The binder covers a patch made of a helix near the C-terminus of its target, a 2Fe-2S ferredoxin-type domain-containing protein from Bacillaceae, and a neighboring loop rich in basic residues. The helix displays a tyrosine and several aliphatic side chains, flanked by arginines. Structures and effects on binding are all computed, reflecting a model's judgment of the interface rather than any measurement.

Target sequence: MAHVIFIGENDRTYTIHIKEGHTILRAARQGHVPLRHKCGGRASCTTCKVNIADQSQISEPNHKEHYKLGDANISSGMRLSCQTKVYGHVTAHIPQDPYRARINALLKQQQEDH

Starting binder sequence: SPFNYPNMLDIVLRLRNYSEKTARKAIKELYRMMLEEDAEEARRMFERMARDLEKRGEYMLARIVREVIKELN

Co-folded model of the target and the binder:
């Protein structure tokens, strides 16, 4: 039995139990974790993206992950949740919602002059 | 859905502490990004948001949301 701990915005935590060989994305959907899925927009593929520091219990990055993420991002622990299979205990960090990130940046620019 | 409604509503609710000009700029940018990703879901979500904002008494934000929908549709 595998399990995934998702850490989301404000350090909110979700613990999902899942069968070995299932993906991080499947775990998120099963647990109603607010992980965006299906990269359809130009804003970002962050719905598929998670950061995993300890990768000892997950599948190796595949060719899609290398192509989309690049070697630097993979080396820093970034993975595509739809491509990453789980075989044990895994902690996955959910990146900030790209819409919130963009709006925060816009608001910060409005106040930077002081 | 590629959008998380509670997050989208929270983004807009926090704009109540900003000027109407700043709030409108941010709401327009939010909707533009959402329309580019999934226009049908974006429209449905913003229409819901306008109603939820009115129920909460956030009349300035609700008006801006409705005006942005009309402008960018």
């Amino acid at each position: 039995m595998a399990h995934v701990i998702f850490i989301g915005e404000n350090d909110r935590t979700y613990t999902i139990h899942i069968k070995e060989g299932h993906t991080i994305l499947r775990a998120a959907r099963q647990g109603h974790v607010p992980l965006r899925h299906k990269c359809g927009g130009r804003a970002s593929c962050t719905t598929c993206k998670v950061n995993i520091a300890d990768q000892s219990q997950i599948s190796e990055p595949n060719h899609k992950e290398h192509y989309k993420l690049g070697d630097a991002n993979i080396s820093s622990g970034m993975r595509l949740s739809c491509q990453t299979k789980v075989y044990g205990h895994v902690t996955a960090h959910i990146p900030q919602d790209p819409y919130r990130a963009r709006i925060n940046a816009l608001l910060k620019q409005q106040q930077e002059d002081h | 859905s590629p959008f998380n409604y509670p997050n989208m509503l929270d983004i807009v609710l926090r704009l109540r502490n900003y000027s109407e000009k700043t709030a409108r700029k941010a709401i327009k940018e939010l909707y533009r990004m959402m329309l580019e990703e999934d226009a049908e879901e974006a429209r449905r979500m913003f229409e819901r948001m306008a109603r939820d904002l009115e129920k909460r008494g956030e009349y300035m934000l609700a008006r801006i949301v409705r005006e942005v929908i009309k402008e960018l549709n």

The 73-residue minibinder lays its first two helices against the target's Tyr99, Arg100, Arg102, Ile103, Leu106 and Leu107, while its N-terminal loop reaches the target's Arg36. Replacements are always in the binder, and each step is compared with the template, the best design so far.

The first step is Met8Ile+Glu36Lys. The binder's Met8, in its first helix, rests on the target's Tyr99, while its Glu36, in the second, has no lasting target contact. The variant ranks about level, and the template stays. Ile8 still meets Tyr99 and Lys36 remains uninvolved, so the interface seems to gain and lose little.

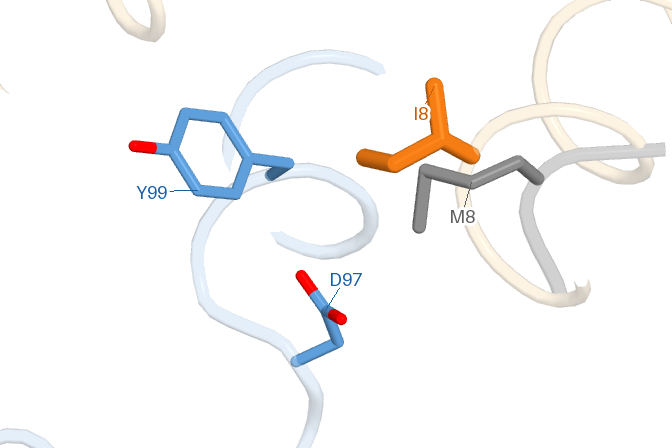
Met8Ile beside the target's Asp97 and Tyr99, with the old side chain gray, the new one orange and target residues blue. These views use one predicted model apiece and draw its polar contacts as dashes; the text follows the consensus of the predictions, so the two can differ.

Tyr18Trp+Leu30Glu changes a loop tyrosine that leans on the target's Leu107 and a second-helix leucine set against Tyr99 and Ile103. The pair is strongly disfavored by the calculation. The model cannot place the binder reliably, leaving no contacts to read, though a carboxylate pressed against hydrophobic side chains is a plausible cause.

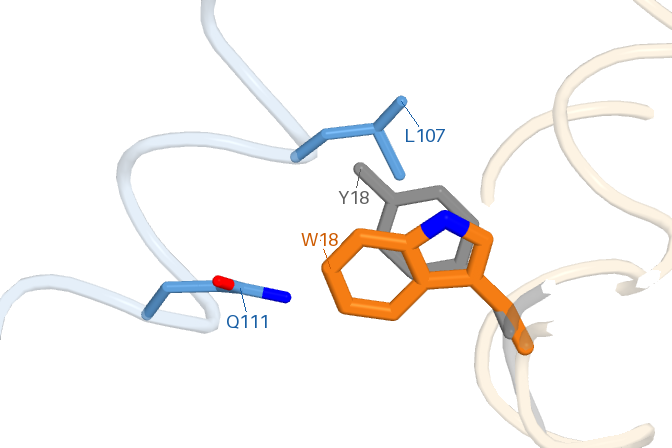
Tyr18Trp laid onto the earlier design's pose, near the target's Leu107 and Gln111.

In Pro2Trp+Ala26Phe, the outgoing proline has a backbone hydrogen bond to the target's Arg36, and the alanine, in the second helix, only grazes Ile103, Leu106 and Leu107. This design ranks lower. Trp2 spreads over the target from Pro95 to Tyr99 and Phe26 reaches both leucines, but the pose shifts and the binder's Leu15, Lys25 and Glu29 lose hydrophobic contacts. The large rings may be displacing the binder.

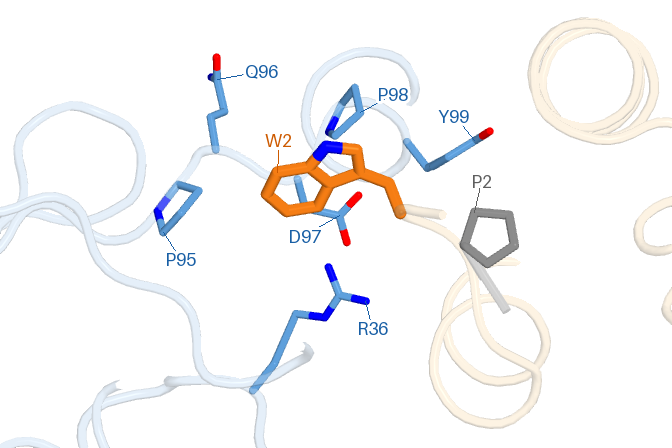
Pro2Trp with the target's Arg36 and Pro95 through Tyr99, the old binder laid onto the new pose.

Asn4Phe+Ala26Glu replaces the same alanine and a loop asparagine that just brushes the target's Pro34. The result underperforms in silico. Phe4 settles on Pro34, and Glu26 touches Leu106 and forms a salt bridge with Arg102. The binder's Glu29 loses its own bridge to that arginine, however, so the new pairing looks like a mere exchange.

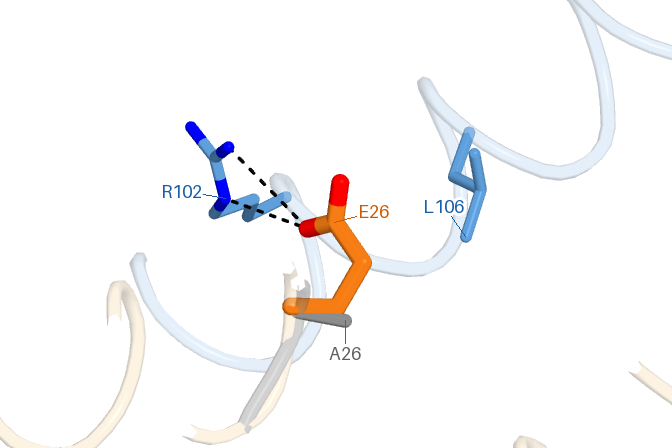
Ala26Glu with the target's Arg102 and Leu106, the old binder laid onto the new pose.

Asn4Pro+Glu29Met revisits that asparagine and replaces the second-helix glutamate, which lies across the target's Arg102, Ile103 and Leu106 and pairs with the arginine. This is a better predicted binder and becomes the template. Met29 keeps all three neighbors without the salt bridge, Pro4 nestles against the target's Pro34 and Arg36, and the binder's Ser1 gains backbone hydrogen bonds to the target's His37. Methionine may suit this largely nonpolar spot, and proline may stiffen the loop, but their contributions cannot be separated.

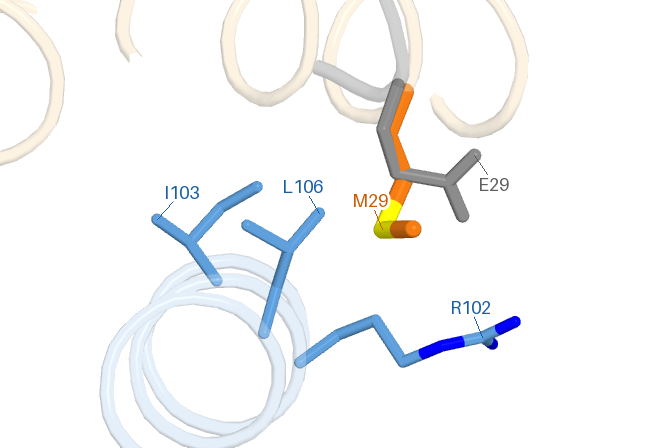
Glu29Met against the target's Arg102, Ile103 and Leu106.

Next comes Asn7Ile+Tyr18Trp. In this template the binder's loop residue Asn7 hydrogen-bonds to the target's Asp97, and Tyr18 still lies on Leu107. The calculation has no real preference, so neither replacement is kept. Ile7 trades the hydrogen bond for packing against the target's Glu9, Pro34 and Asp97, while Trp18 extends to Gln111. Since tryptophan is tolerated here, Leu30Glu becomes the likelier culprit in the second step.

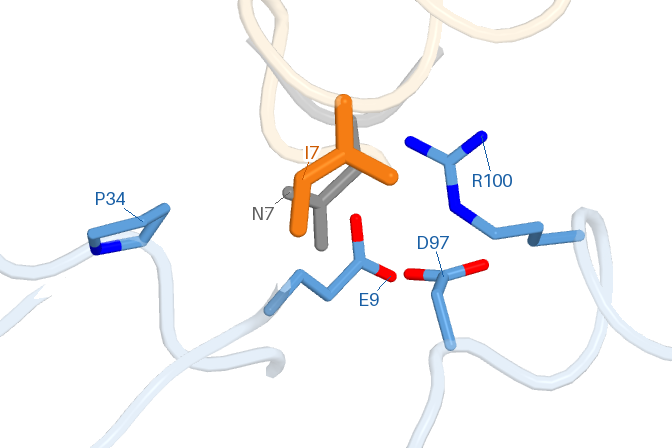
Asn7Ile among the target's Glu9, Pro34, Asp97 and Arg100.

Asn7His+Tyr18Phe alters the same two residues, the partners of the target's Asp97 and Leu107. It ranks far lower. Phe18 retains Leu107, whereas His7 touches only the target's Pro34. Histidine may fail to make up for the lost hydrogen bond as isoleucine's broader packing could, although these contacts hardly explain so large a drop.

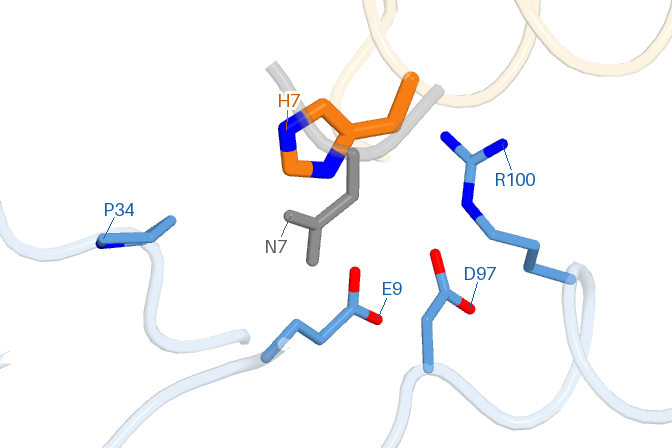
Asn7His with the target's Glu9, Pro34, Asp97 and Arg100.

With Arg14Gln+Lys25Ile, the binder gives up a first-helix arginine close to the target's like-charged Arg100 and a second-helix lysine that now only skims Leu106 and Gln110. The variant outperforms the template in silico and takes its place. Gln14 hydrogen-bonds to Arg100 and Asn104 and touches Leu107, while Ile25 stays marginal. The binder's loop also rearranges: Phe3 leaves Tyr99 to pair backbones with the target's His37, and Pro4 takes over the hydrogen bond to the target's Arg36. Turning repulsion into hydrogen bonding is an attractive explanation, though Gln14 is not tested alone.

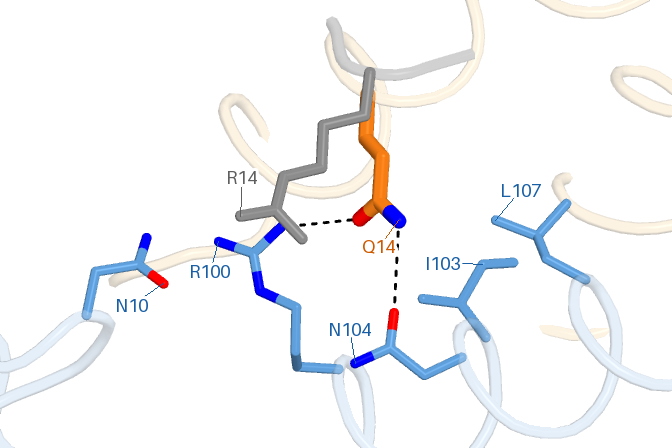
Arg14Gln with the target's Asn10, Arg100, Ile103, Asn104 and Leu107.

Phe3Met+Ala26Val changes the phenylalanine now lying against the target's His37 and the alanine now touching Ile103. The outcome is a poorer predicted binder. Both new residues preserve those contacts, but the binder's Met29 loses Ile103. Valine, branched near the backbone and a modest helix former, may disturb the local fit.

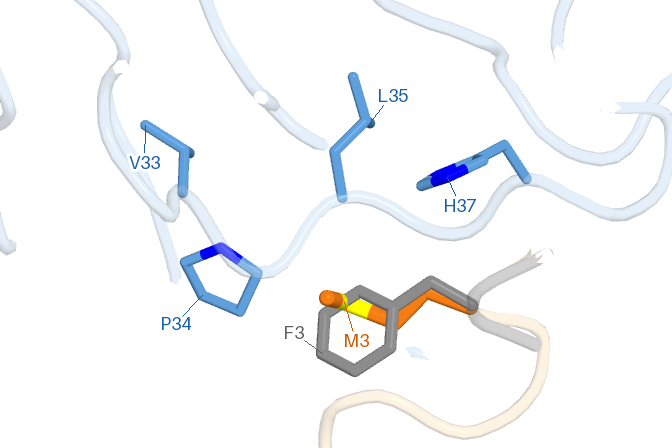
Phe3Met beside the target's Val33, Pro34, Leu35 and His37.

Ile25Leu+Leu30Pro acts on the binder's second helix, where Ile25 is at the fringe of the target's Leu106 and Gln110 and Leu30 meets Tyr99 and Ile103. The calculation heavily disfavors it. Leu25 engages Leu106 and Pro30 keeps both neighbors, yet Phe3 comes away from the target's His37. Proline lacks the amide hydrogen a helix needs, so it probably strains this one.

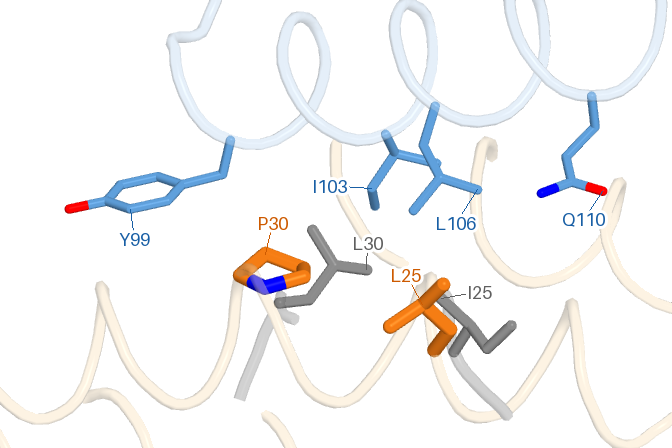
Leu30Pro and Ile25Leu with the target's Tyr99, Ile103, Leu106 and Gln110.

Phe3His+Met8Phe swaps out the binder residues resting on the target's His37 and Tyr99, respectively. This variant falls well below the template in the ranking. His3 loses the backbone pairing and only grazes the target's Arg36. Phe8 still reaches Tyr99, but the binder's Pro2 and Tyr5 lose contacts, suggesting that one or both replacements unseat the loop.

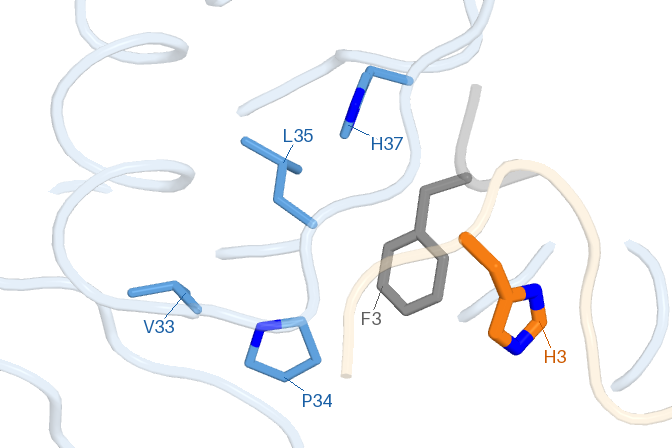
Phe3His near the target's Val33, Pro34, Leu35 and His37.

Asn7Pro+Ile11Val removes the hydrogen-bonding partner of the target's Asp97 and shortens a first-helix isoleucine that spans Tyr99, Arg100 and Ile103. Predicted binding is much poorer. Pro7 touches only the target's Pro34, Val11 no longer reaches Tyr99, and the loop lets go of the target's His37. Both replacements give up a contact, and either could matter.

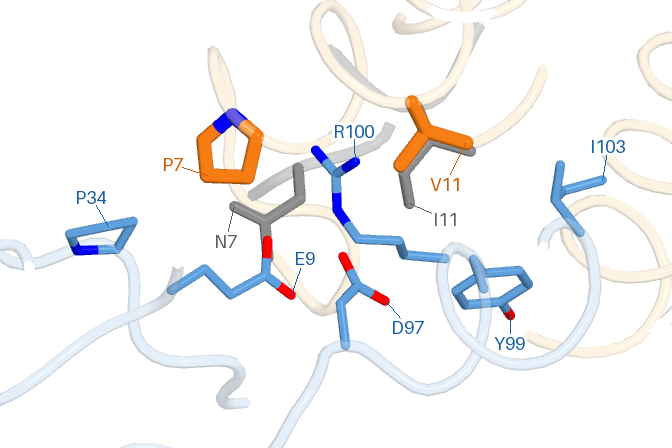
Ile11Val and Asn7Pro with the target's Glu9, Pro34, Asp97, Tyr99, Arg100 and Ile103.

In Phe3Tyr+Leu30Phe, the residue against the target's His37 gains a hydroxyl, and the leucine on Tyr99 and Ile103 becomes aromatic. The design badly underperforms in silico. No trustworthy binding arrangement emerges, so crowding at either position is only a guess.

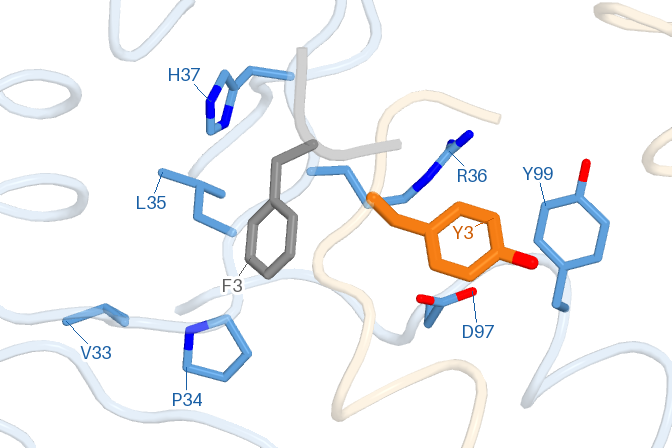
Phe3Tyr laid onto the earlier design's pose, near the target's Val33 through His37, Asp97 and Tyr99.

Met8Glu+Met33Phe replaces two binder methionines that flank the target's Tyr99, with Met33, in the second helix, also touching Arg102. It ranks much lower. Again the model finds no dependable placement. A charge on one side of the tyrosine and a rigid ring on the other could each spoil its snug, nonpolar surroundings.

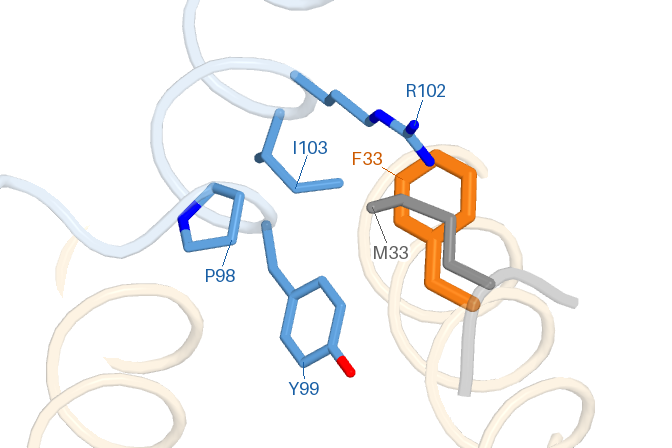
Met33Phe with the target's Pro98, Tyr99, Arg102 and Ile103.

Pro4Ser+Gln14Glu changes the proline whose backbone bonds to the target's Arg36 and the glutamine that engages Arg100, Asn104 and Leu107. The pair is sharply disfavored by the calculation. Glu14 forms a salt bridge with Arg100 but drops the other two partners, Ser4 has no persistent contact, and the loop leaves the target's His37. Charge complementarity apparently cannot repay those losses.

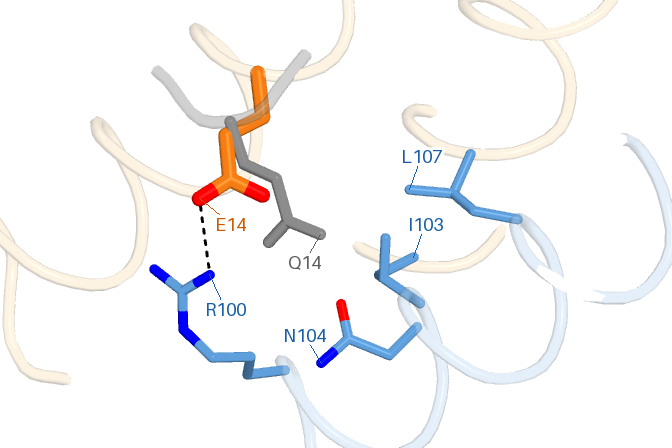
Gln14Glu with the target's Arg100, Ile103, Asn104 and Leu107.

For Pro2Ala+Ile11Leu, the starting points are a proline now resting on the target's Lys38 and the isoleucine spanning Tyr99, Arg100 and Ile103. The variant is a poorer predicted binder. Ala2 loses its contact, and although Leu11 keeps all three neighbors, the binder's Gln14 loses its hydrogen bonds to Arg100 and Asn104. Leucine's different branching may nudge the first helix out of position.

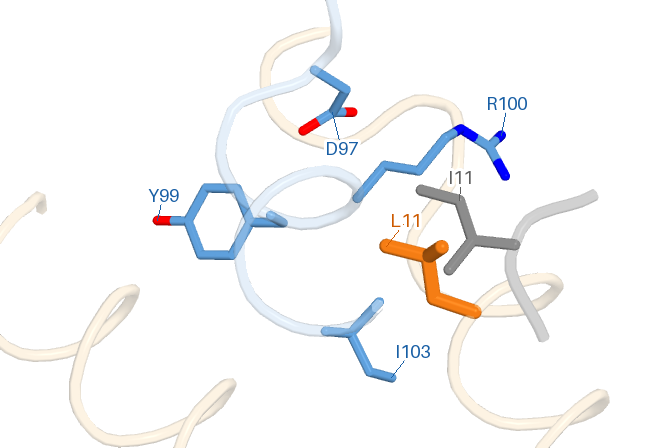
Ile11Leu with the target's Asp97, Tyr99, Arg100 and Ile103.

Pro2Gln+Leu30Ile again replaces the proline on the target's Lys38, along with the leucine on Tyr99 and Ile103. The ranking is essentially unchanged, and the template stands. Gln2 stays against Lys38 and hydrogen-bonds to its backbone, Ile30 keeps both partners, and a few contacts elsewhere lapse. Position 30 seems to accept an aliphatic side chain of the same size.

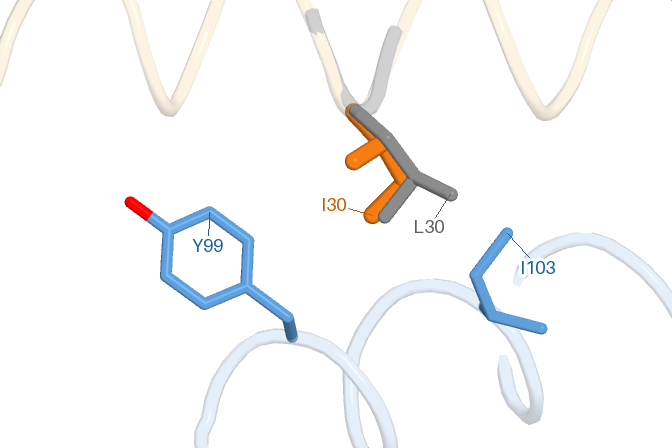
Leu30Ile against the target's Tyr99 and Ile103.

Pro6Trp+Ile11Asp takes a loop proline off the target's Pro34 and Arg36, and the isoleucine off Tyr99, Arg100 and Ile103. In silico, it underperforms by a wide margin. Trp6 finds no stable partner, and the loop releases the target's His37. Asp11 makes a salt bridge with Arg100 but abandons Tyr99 and Ile103, probably a poor trade in so hydrophobic a site.

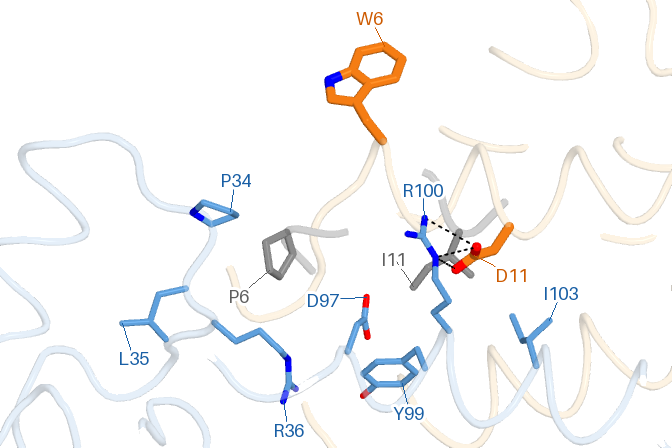
Ile11Asp and Pro6Trp with the target's Pro34, Leu35, Arg36, Asp97, Tyr99, Arg100 and Ile103.

Ala26Met+Met34Ser changes two residues of the binder's second helix, the alanine touching the target's Ile103 and a methionine touching Tyr99. The calculation favors this design, making it the template. Met26 reaches across Ile103, Leu106 and Leu107, and Ser34 still contacts Tyr99. A flexible, unbranched hydrophobe may fill this space in a way that phenylalanine, glutamate and valine do not, though the serine could share the credit.

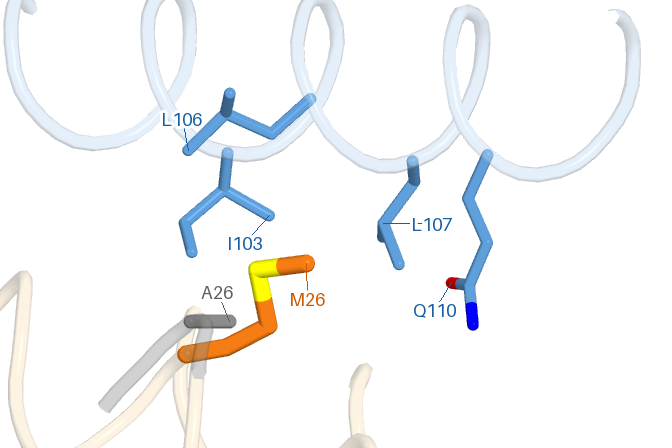
Ala26Met with the target's Ile103, Leu106, Leu107 and Gln110.

That design is the best overall. It carries Asn4Pro+Arg14Gln+Lys25Ile+Ala26Met+Glu29Met+Met34Ser, has a confidently predicted interface, and ranks far higher than the start.

Final binder sequence: SPFPYPNMLDIVLQLRNYSEKTARIMIKMLYRMSLEEDAEEARRMFERMARDLEKRGEYMLARIVREVIKELN

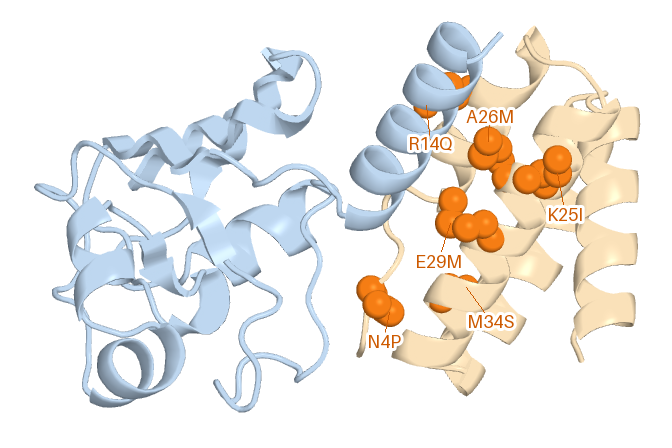
The whole final complex, with the target pale blue, the binder pale orange and side chains that differ from the start as orange spheres.

For this target, the predictions favor well-fitted nonpolar side chains over the helical patch formed by Tyr99, Ile103, Leu106 and Leu107. On the binder, that means isoleucine at 11, leucine or isoleucine at 30, methionine or isoleucine at 8, and flexible methionines at 26, 29 and 33, with tyrosine or tryptophan at 18 covering Leu107. At the polar rim they favor a neutral glutamine at 14, bonding to the target's Arg100 and Asn104, and retain the binder's Glu37, which pairs with the target's Arg36 and Lys38 and hydrogen-bonds to Tyr99.

The favored N-terminal loop has Phe3 paired with the target's His37, prolines at 4 and 6, and side chains at 2 and 7 that reach the target's Lys38 and Asp97, respectively. Because replacements come in pairs, each single-position preference remains an inference. The calculations generally disfavor proline within the second helix, new aromatic rings at positions 8, 26, 30 and 33, and acids placed against the hydrophobic patch, even when they gain a salt bridge to one of the target's arginines.